# Fitting an antibody to the regulator of nucleoside diphosphate kinase

A tryptophan on a β-strand marks this site on the regulator of nucleoside diphosphate kinase from Pseudomonadota. Around it lie hydrophobic side chains and loops bearing charged residues. All structures and binding effects described here come from computation rather than experiment.

Target: MNERPPITVTTHDYERLEQMLRNAKYRNIPGMADLQRELDRANVVEPEELPEDVITINSTARFIDDCTNDQYEITLVYPDKADGVSKISVLAPVGSALLGLSAGQSIPWQVPGRQKLQLRVLDVKAPKLI

Starting antibody Fv: VH: EVQLVESGAEVKKPGSSVKVSCKASGGTLSSYATSWVRQAPGQGLEWMGRIIPFYGIRRYAQKFQGRVTITADESTSTAYMELSSLRSEDTAVYYCARDAYLKNRYYMAYWGQGTTVTVSS VL: QSALTQPASVSGSLGQSVTISCTGTSSDVDVFDHLSWYQQHPGKAPNLMIYDTTRASGVSNRFSGSKSGNTASLTISGLQAEDEADYYCSSILAKIGNVFGGGTKLTVL

Predicted complex (target, then binder):
């Protein structure tokens, strides 16, 4: 059962993501079919209409891996600005999974050979308007 | 079962960079967290950072933030650690270590043999 | 700011028991998250002995681990000459990452 709410993105981010996924280089990255499905049902809004509590491009989120108790604070960005540490690409595994989540929501995470993991969003800081 | 084989010893000049590789044989790195740990002569173990490929996340010890880059190549089952702006204090043995899914945690269960990096003028 | 404190050295005679302590500070003491113990012989890579309080595969039952409050302990009973090594505790500290204690040199007399 898909319980994920539709993601919310600005018109600019929608168009940029759509253009990136037309390129086979990006579309063929594992997980990008799922990202495309989320884009197909996205709420596309103007920057002033971005919900403050929903993770979108340039949001900063704190989340916890409930199995390891590791906490992370990351800013969701496009690949060209990503460092893999505090600025995580929207095309990275955790980046695409976090897109559209709010504080208190969790997603399951299945890794081959490991017990099913659980990522839980602790808080979201809305993006600065750029 | 899995063996971690690191690249050979290196001699470097101050200000340069070193990149150490860690190849997993008999297993994969993509489902596991891999850490890098160093040990200067006569000193204790010092954790440098970790890569978690299944999240696409890296975490570095604050001491090395800005100088260390940890990467992995799934196609060759190889992890890399690059340390830039080398100083004499970076002379150490550099170990890679992978978890083995013990208690669903990132315990460092498998260790490479270590790579000696010597920084001298 | 938190660190793991170990004694610099401990010693014991063949056949006796020793305990190596690992003490955290107040900011991270209640978790000992990913607590683990490593043995390192000279010139060799570290070897995982205990994860949390469980012996790693292949480790002798002479080794045991425990934790209480801000202190974790590694106990080695029936000391043998091959137990002479350096021992490190490790934990993940919130917002810092993995940390090793300073290490304890065990001398078998």
């Amino acid at each position: 059962m898909n319980e994920r709410p539709p993601i919310t993105v600005t018109t600019h981010d929608y168009e940029r993501l759509e253009q990136m996924l037309r390129n086979a280089k990006y579309r063929n990255i594992p997980g990008m079919a799922d990202l495309q499905r989320e884009l197909d049902r996205a709420n596309v809004v103007e920057p002033e209409e971005l919900p403050e509590d929903v993770i979108t491009i340039n949001s900063t989120a704190r989340f916890i891996d409930d199995c390891t108790n590791d906490q992370y604070e990351i800013t969701l960005v496009y690949p060209d600005k990503a460092d893999g540490v505090s600025k995580i690409s929207v095309l990275a595994p955790v980046g695409s999974a976090l897109l559209g989540l709010s504080a208190g929501q969790s997603i399951p995470w299945q890794v081959p050979g490991r017990q099913k993991l659980q990522l839980r969003v602790l808080d979201v800081k809305a993006p600065k308007l750029i | 079962e899995v063996q971690l084989v690191e690249s050979g010893a290196e001699v470097k000049k101050p200000g340069s960079s070193v990149k150490v590789s860690c190849k997993a044989s008999g297993g994969t790195l993509s489902s596991y967290a891999t850490s890098w740990v160093r040990q200067a002569p006569g000193q204790g173990l010092e954790w440098m950072g970790r890569i978690i490929p299944f999240y696409g996340i890296r975490r570095y010890a604050q001491k090395f933030q800005g100088r260390v880059t940890i990467t992995a190549d799934e196609s060759t089952s190889t992890a890399y650690m690059e340390l830039s702006s080398l100083r004499s204090e970076d002379t150490a043995v550099y170990y890679c270590a992978r978890d083995a899914y013990l208690k669903n945690r990132y315990y460092m269960a498998y260790w490479g043999q270590g790579t000696t990096v010597t920084v001298s003028s | 700011q938190s660190a793991l404190t170990q004694p610099a050295s401990v010693s014991g005679s063949l056949g006796q028991s020793v305990t190596i302590s690992c003490t955290g500070t107040s900011s991270d003491v209640d978790v000992f998250d990913h607590l683990s113990w490593y043995q390192q012989h000279p010139g060799k890579a570290p070897n995982l002995m205990i994860y949390d309080t469980t012996r790693a595969s292949g480790v002798s039952n002479r080794f045991s681990g425990s934790k209480s409050g801000n202190t974790a302990s590694l106990t080695i009973s029936g000391l043998q000459a091959e137990d002479e090594a350096d021992y490190y505790c490790s934990s993940i500290l919130a917002k810092i990452g993995n940390v090793f204690g300073g290490g304890t040199k065990l001398t078998v007399l």

Numbering is sequential along each chain. Antibody residues are marked heavy or light, and unmarked residues are the target's.

Initially, CDR-H2 covers the hydrophobic patch, with heavy F54 against V111, heavy Y55 against W109 and L119, and heavy I57 against F63, Y72 and V94. CDR-H3 reaches C67, T68 and R114. Each design is made from, and compared with, the best so far: the incumbent.

## 1. Heavy F54W/G56T/R59Y/R105E

What happens when heavy F54W/G56T/R59Y/R105E adds bulk and removes two arginines? The design is predicted to bind far worse. Heavy G56 sat close to G84, I88 and P93, where threonine may not fit, and tryptophan may crowd V111. No reliable pose emerges to confirm either idea.

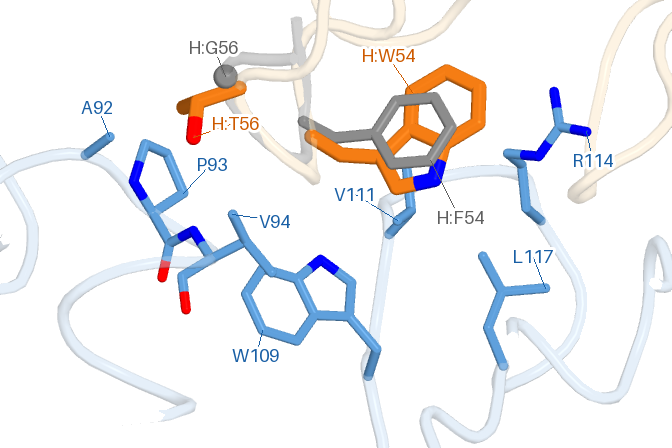
Heavy F54W/G56T overlaid on the incumbent's pose near P93, W109 and V111, with old side chains gray, new ones orange and target residues blue. Dashes in these pictures mark polar contacts in a single prediction; the text follows the consensus of the predictions, so the two can differ.

## 2. Heavy Y55W/I57V/N104L, light H34S

Does the patch suit heavy Y55W/I57V/N104L with light H34S? These mutations are predicted to impair binding greatly, and the new contacts are uncertain. Tryptophan lacks the hydroxyl that heavy Y55 offered D65, while the shorter valine may reach F63 less well.

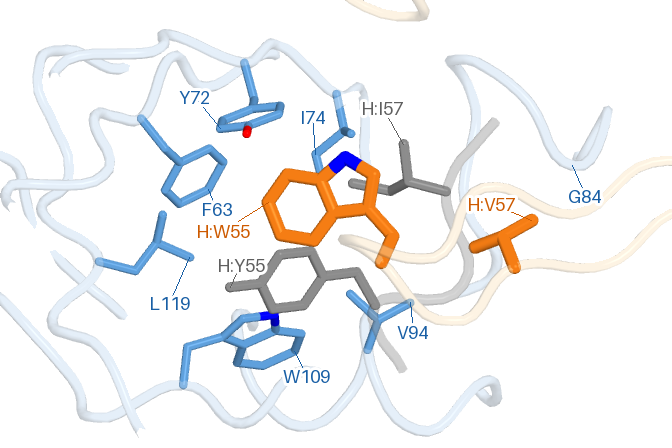
Heavy Y55W/I57V beside F63, Y72, V94 and W109.

## 3. Heavy Y55V/I57W/R59L/N104Y

What if heavy Y55V/I57W/R59L/N104Y shifts the bulk the other way? Predicted binding is again far worse, with no dependable pose. Valine may leave a gap beside W109, and tryptophan may overfill the space isoleucine occupied among F63, Y72 and V94.

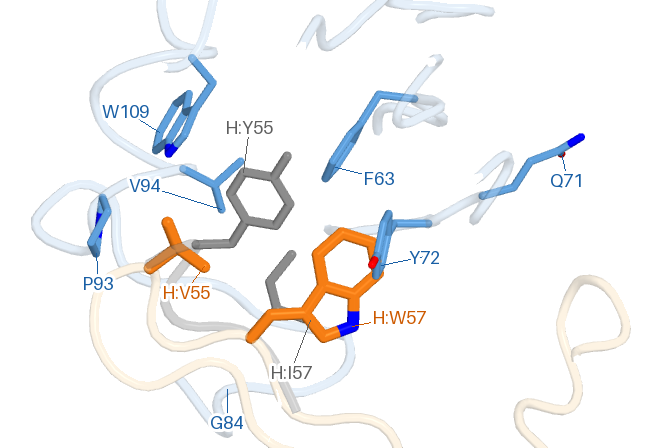
Heavy Y55V/I57W overlaid near F63, Y72 and W109.

## 4. Heavy N104K, light I96T

How much can heavy N104K and light I96T matter, away from the patch? They are predicted to impair binding severely. Heavy N104 rested against C67, and light I96 had no lasting target contact. Those modest roles do not explain the result, and the new pose is unresolved.

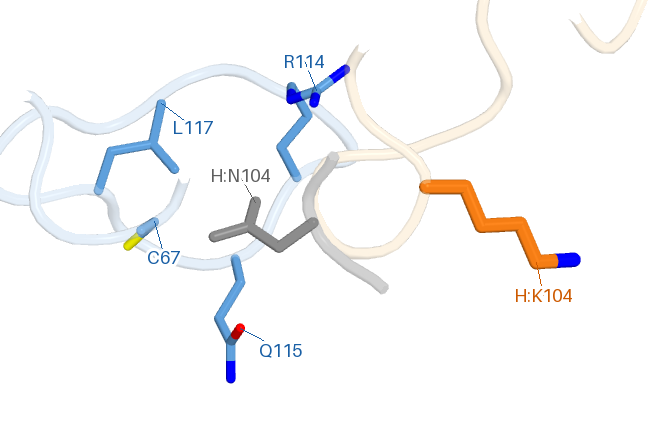
Heavy N104K overlaid near C67 and R114.

## 5. Heavy F54Y/Y55L/R58T/Y101Q

How does heavy F54Y/Y55L/R58T/Y101Q fare, changing both the patch and its flanks? It is predicted to bind much worse and cannot be placed reliably. Heavy R58 hydrogen-bonded to the backbone of D83 and G84, and heavy Y101 lay along G113 to Q115. Smaller replacements may loosen both flanks.

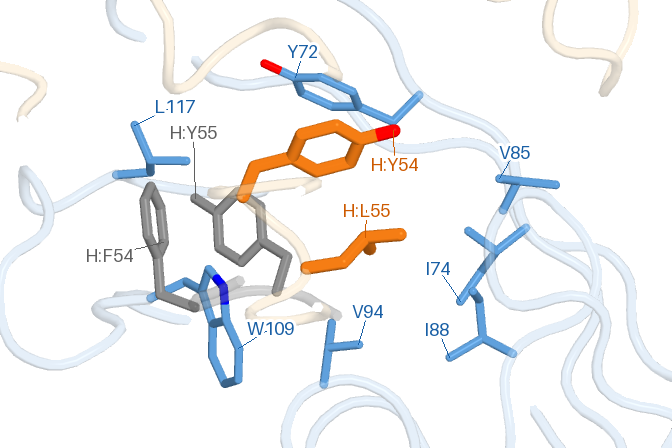
Heavy F54Y/Y55L beside Y72, V94, W109 and L117.

## 6. Heavy T28S/I52A/Y55K/Y106F

Can heavy T28S/I52A/Y55K/Y106F make use of a lysine near D65? The prediction is far worse binding, without a trustworthy pose. Lysine could pair with that aspartate, but burying its charge beside W109 and L119 is probably costly. Alanine also removes most of the side chain that heavy I52 laid against Y72.

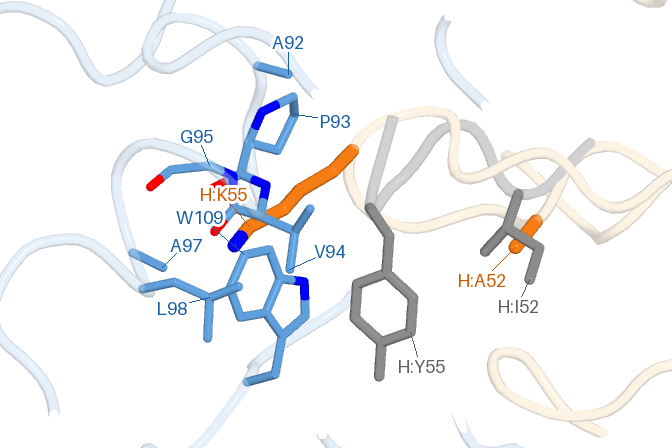
Heavy I52A/Y55K overlaid near P93, V94 and W109.

## 7. Heavy N104G, light D33L

What follows when heavy N104G and light D33L remove two polar groups? Binding is predicted to suffer greatly. Light D33 sat near the like-charged D70, so leucine might have relieved repulsion, while glycine gives up a side chain that touched C67. With no settled pose, the cause remains unclear.

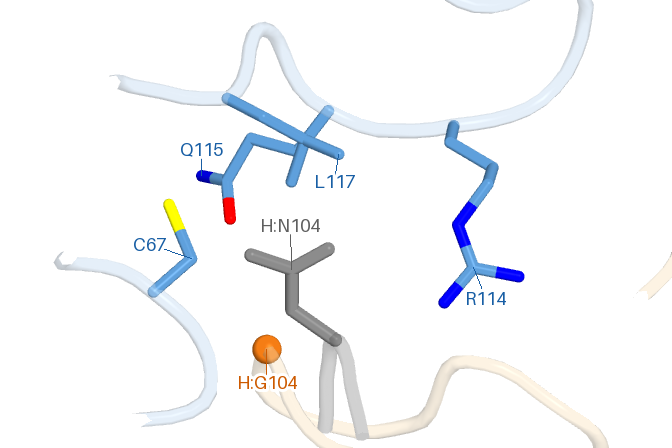
Heavy N104G overlaid near C67 and R114.

## 8. Heavy F54Y/Y55L/R105K/Y106D

What if heavy F54Y/Y55L returns alongside heavy R105K/Y106D? This design is predicted to bind better and becomes the incumbent, carrying all four mutations forward.

Heavy Y54 keeps its backbone hydrogen bond to W109 and touches L117 as well as V111. Heavy L55 gives up hydrogen bonds to D65 and V94 but nestles among Y72, W109 and L119, good company for leucine. Heavy K105 only grazes C67. Heavy D106 trades contact with T68 for a salt bridge to R114, which heavy D99 relinquishes.

No single mutation can take the credit. Design 5 shared the CDR-H2 pair, so the accompanying changes evidently matter.

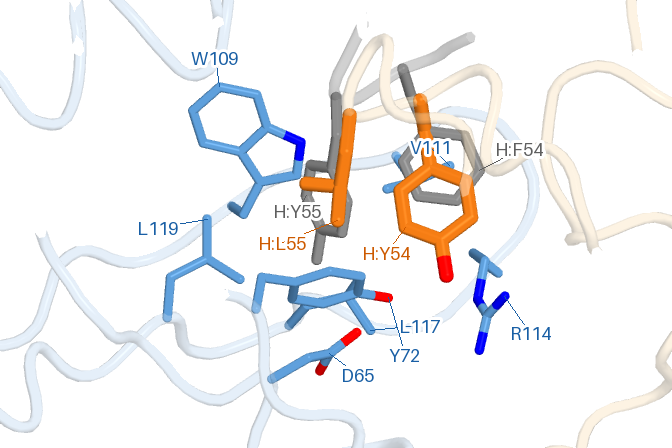
Heavy F54Y/Y55L among Y72, W109, V111, L117 and L119.

## 9. Heavy T28S/I52A/I57L/D106F

Is hydrophobic contact a fair exchange for charge in heavy T28S/I52A/I57L/D106F? The set is predicted to impair binding. Heavy F106 lies against C67 and T68, but the R114 salt bridge is gone. Heavy A52 scarcely reaches Y72, and heavy L57 swaps V94 for F63 and I88. Heavy R58 also loses its bond to G84, and together the losses seem to outweigh the gains.

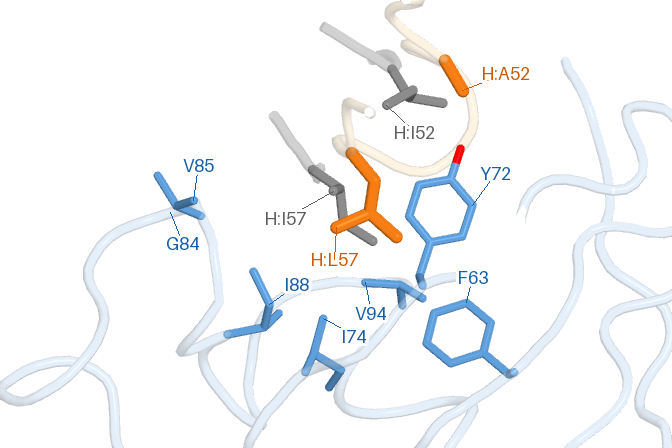
Heavy I52A/I57L beside F63, Y72, I88 and V94.

## 10. Heavy N104G, light H34P

How does heavy N104G behave when paired with light H34P? The pair is predicted to improve binding, and both mutations join the incumbent.

Neither new residue touches much, and proline forfeits the histidine's hydrogen bond to the T68 backbone. The gains lie elsewhere: heavy L55 forms a backbone hydrogen bond with V94, heavy I57 regains F63, and heavy R59 settles against D70. Glycine frees a backbone and proline restricts one, so they may help the antibody seat differently. Design 7 shows that this glycine is no guarantee.

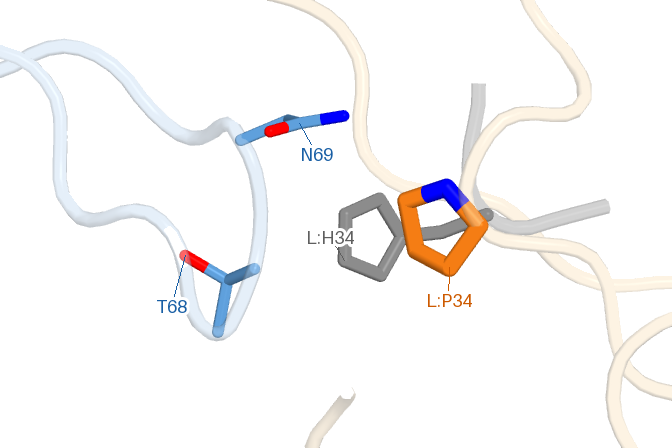
Light H34P beside T68 and N69.

## 11. Heavy Y32D/I52D/L55K/D106S

Does a more polar surface, from heavy Y32D/I52D/L55K/D106S, suit the site? It is predicted to bind far worse, and no clear pose forms. Charges replace the hydrophobic groups that met Y72, V94 and W109, probably at a high cost in shedding water. The ring and the carboxylate that met R114 are replaced too.

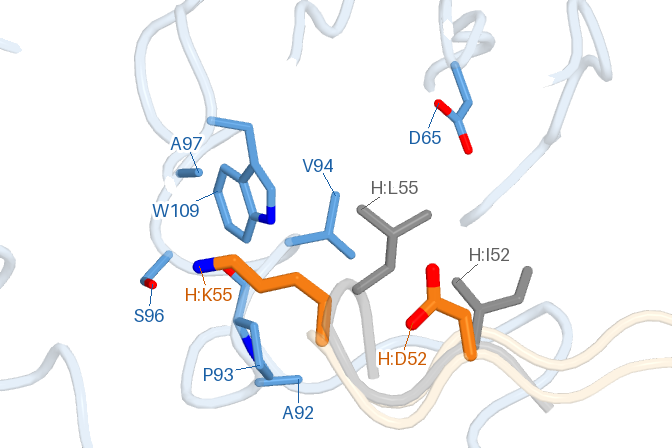
Heavy I52D/L55K overlaid near D65, V94 and W109.

## 12. Heavy R59I, light K95E

What comes of reducing positive charge with heavy R59I and light K95E? Predicted binding is worse. Isoleucine still touches Y72 but cannot keep the arginine's salt bridge to D70, a plausible cause, since light position 95 makes no steady contact either way. Heavy L55 also loses its V94 hydrogen bond, and heavy I57 leaves F63 and I88.

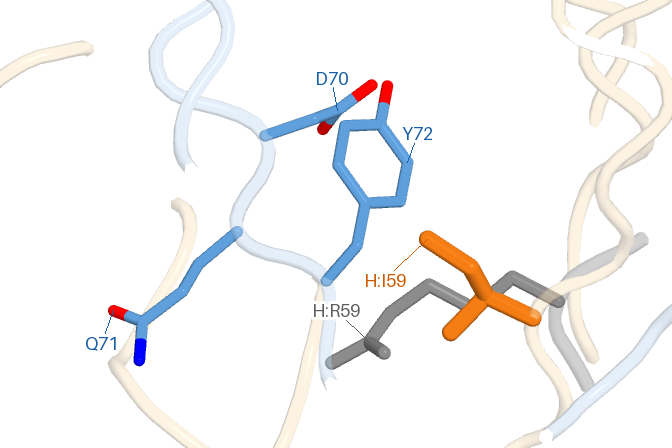
Heavy R59I beside D70, Q71 and Y72.

## 13. Heavy R50Y/R58Y/K105N/D106Q

Can neutral polar groups stand in for charges in heavy R50Y/R58Y/K105N/D106Q? The exchange is predicted to impair binding sharply, leaving the pose undetermined. Heavy R50 paired with D70 and heavy D106 with R114, while heavy R58 and heavy K105 bonded to the backbone at D83 and D66. The replacements cannot form salt bridges and may miss those backbone partners.

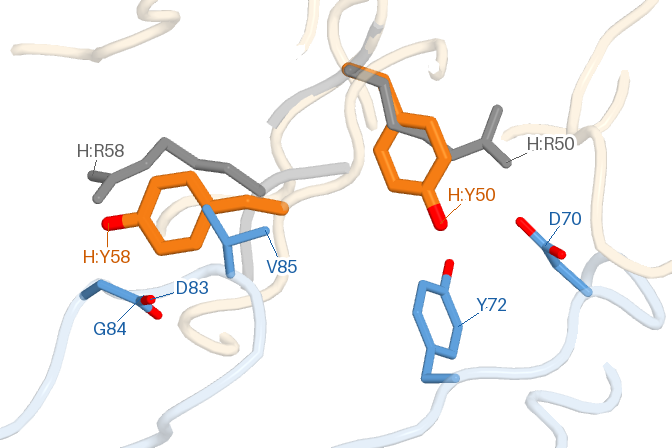
Heavy R50Y/R58Y overlaid near D70, D83 and G84.

## 14. Heavy R59K/D106V

What about heavy R59K/D106V, which keeps one charge and drops another? Predicted binding is about the same, so the incumbent stays. Lysine preserves the D70 salt bridge and the Y72 contact. Valine keeps the backbone bond to C67, and heavy D99 resumes pairing with R114, which may compensate for the missing aspartate.

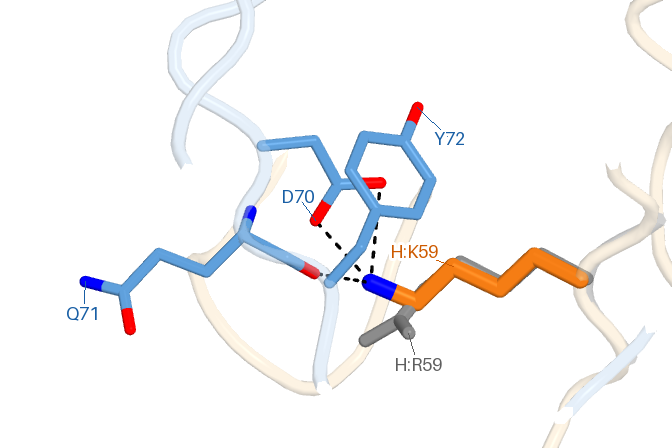
Heavy R59K beside D70, Q71 and Y72.

## 15. Heavy G56L/R58K

How does another arginine-to-lysine swap do within heavy G56L/R58K? This design is predicted to bind much worse. Lysine merely brushes G84 and V85, losing the bonds to D83 and G84. Heavy L56 meets P93 and may displace the loop, as heavy L55 loses its backbone bond to V94. Either mutation could be responsible.

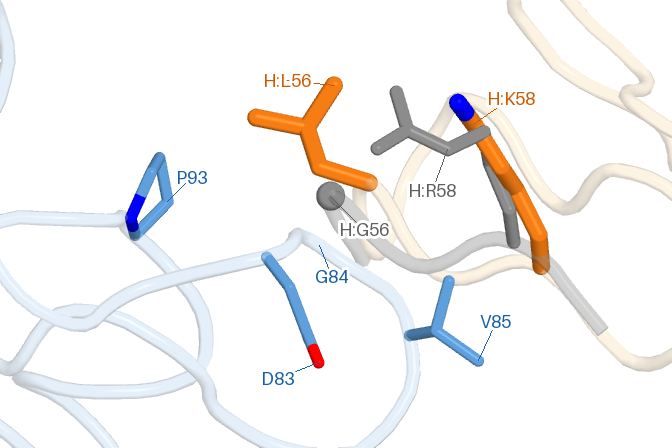
Heavy G56L/R58K beside D83, G84, V85 and P93.

## 16. Heavy R58A/D106F, light I92T/I96V

Where does heavy R58A/D106F with light I92T/I96V lead? It is predicted to impair binding greatly, with no convincing pose. Alanine cannot reach the D83 backbone as arginine did, phenylalanine cannot form a salt bridge with R114, and threonine may weaken the packing of light I92 against T68 and D70.

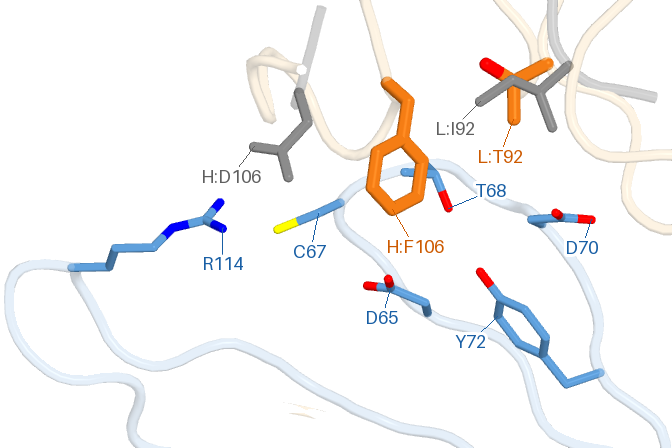
Heavy D106F and light I92T overlaid near C67, T68, D70 and R114.

## What this target wants

The best is design 10, carrying heavy F54Y/Y55L/N104G/R105K/Y106D and light H34P. It is predicted to bind far better than the start, with moderate confidence in the modelled interface.

Its sequence: VH: EVQLVESGAEVKKPGSSVKVSCKASGGTLSSYATSWVRQAPGQGLEWMGRIIPYLGIRRYAQKFQGRVTITADESTSTAYMELSSLRSEDTAVYYCARDAYLKGKDYMAYWGQGTTVTVSS VL: QSALTQPASVSGSLGQSVTISCTGTSSDVDVFDPLSWYQQHPGKAPNLMIYDTTRASGVSNRFSGSKSGNTASLTISGLQAEDEADYYCSSILAKIGNVFGGGTKLTVL

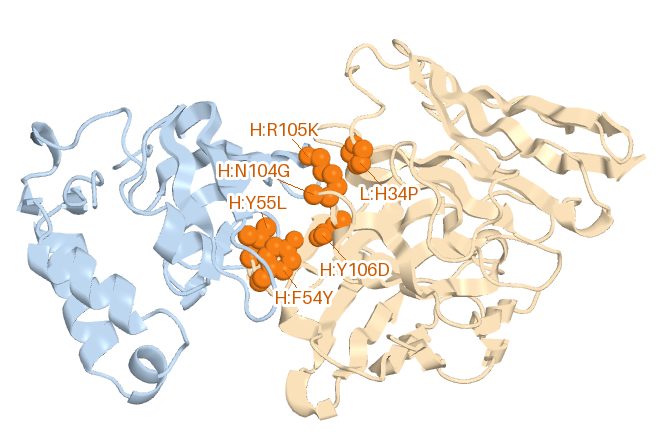
The final complex, with the target pale blue, the antibody pale orange and side chains that differ from the start as orange spheres.

The predictions favor a hydrophobic CDR-H2 center: an aromatic at heavy 54 against V111 and L117, leucine at heavy 55 beside W109, and isoleucines at heavy 52 and 57 around Y72. At the rim they favor complementary charge, with heavy R50 and an arginine or lysine at heavy 59 facing D70, and an aspartate at heavy 106 or 99 facing R114. Heavy R58 and heavy K105 add hydrogen bonds to the target's loop backbones, and heavy G104 with light P34 appears to help the fit.

They disfavor charge or tryptophan within the hydrophobic center, shortening heavy I52, enlarging heavy G56 and replacing heavy R58. Because every design changes several residues together, these preferences are inferences from combinations.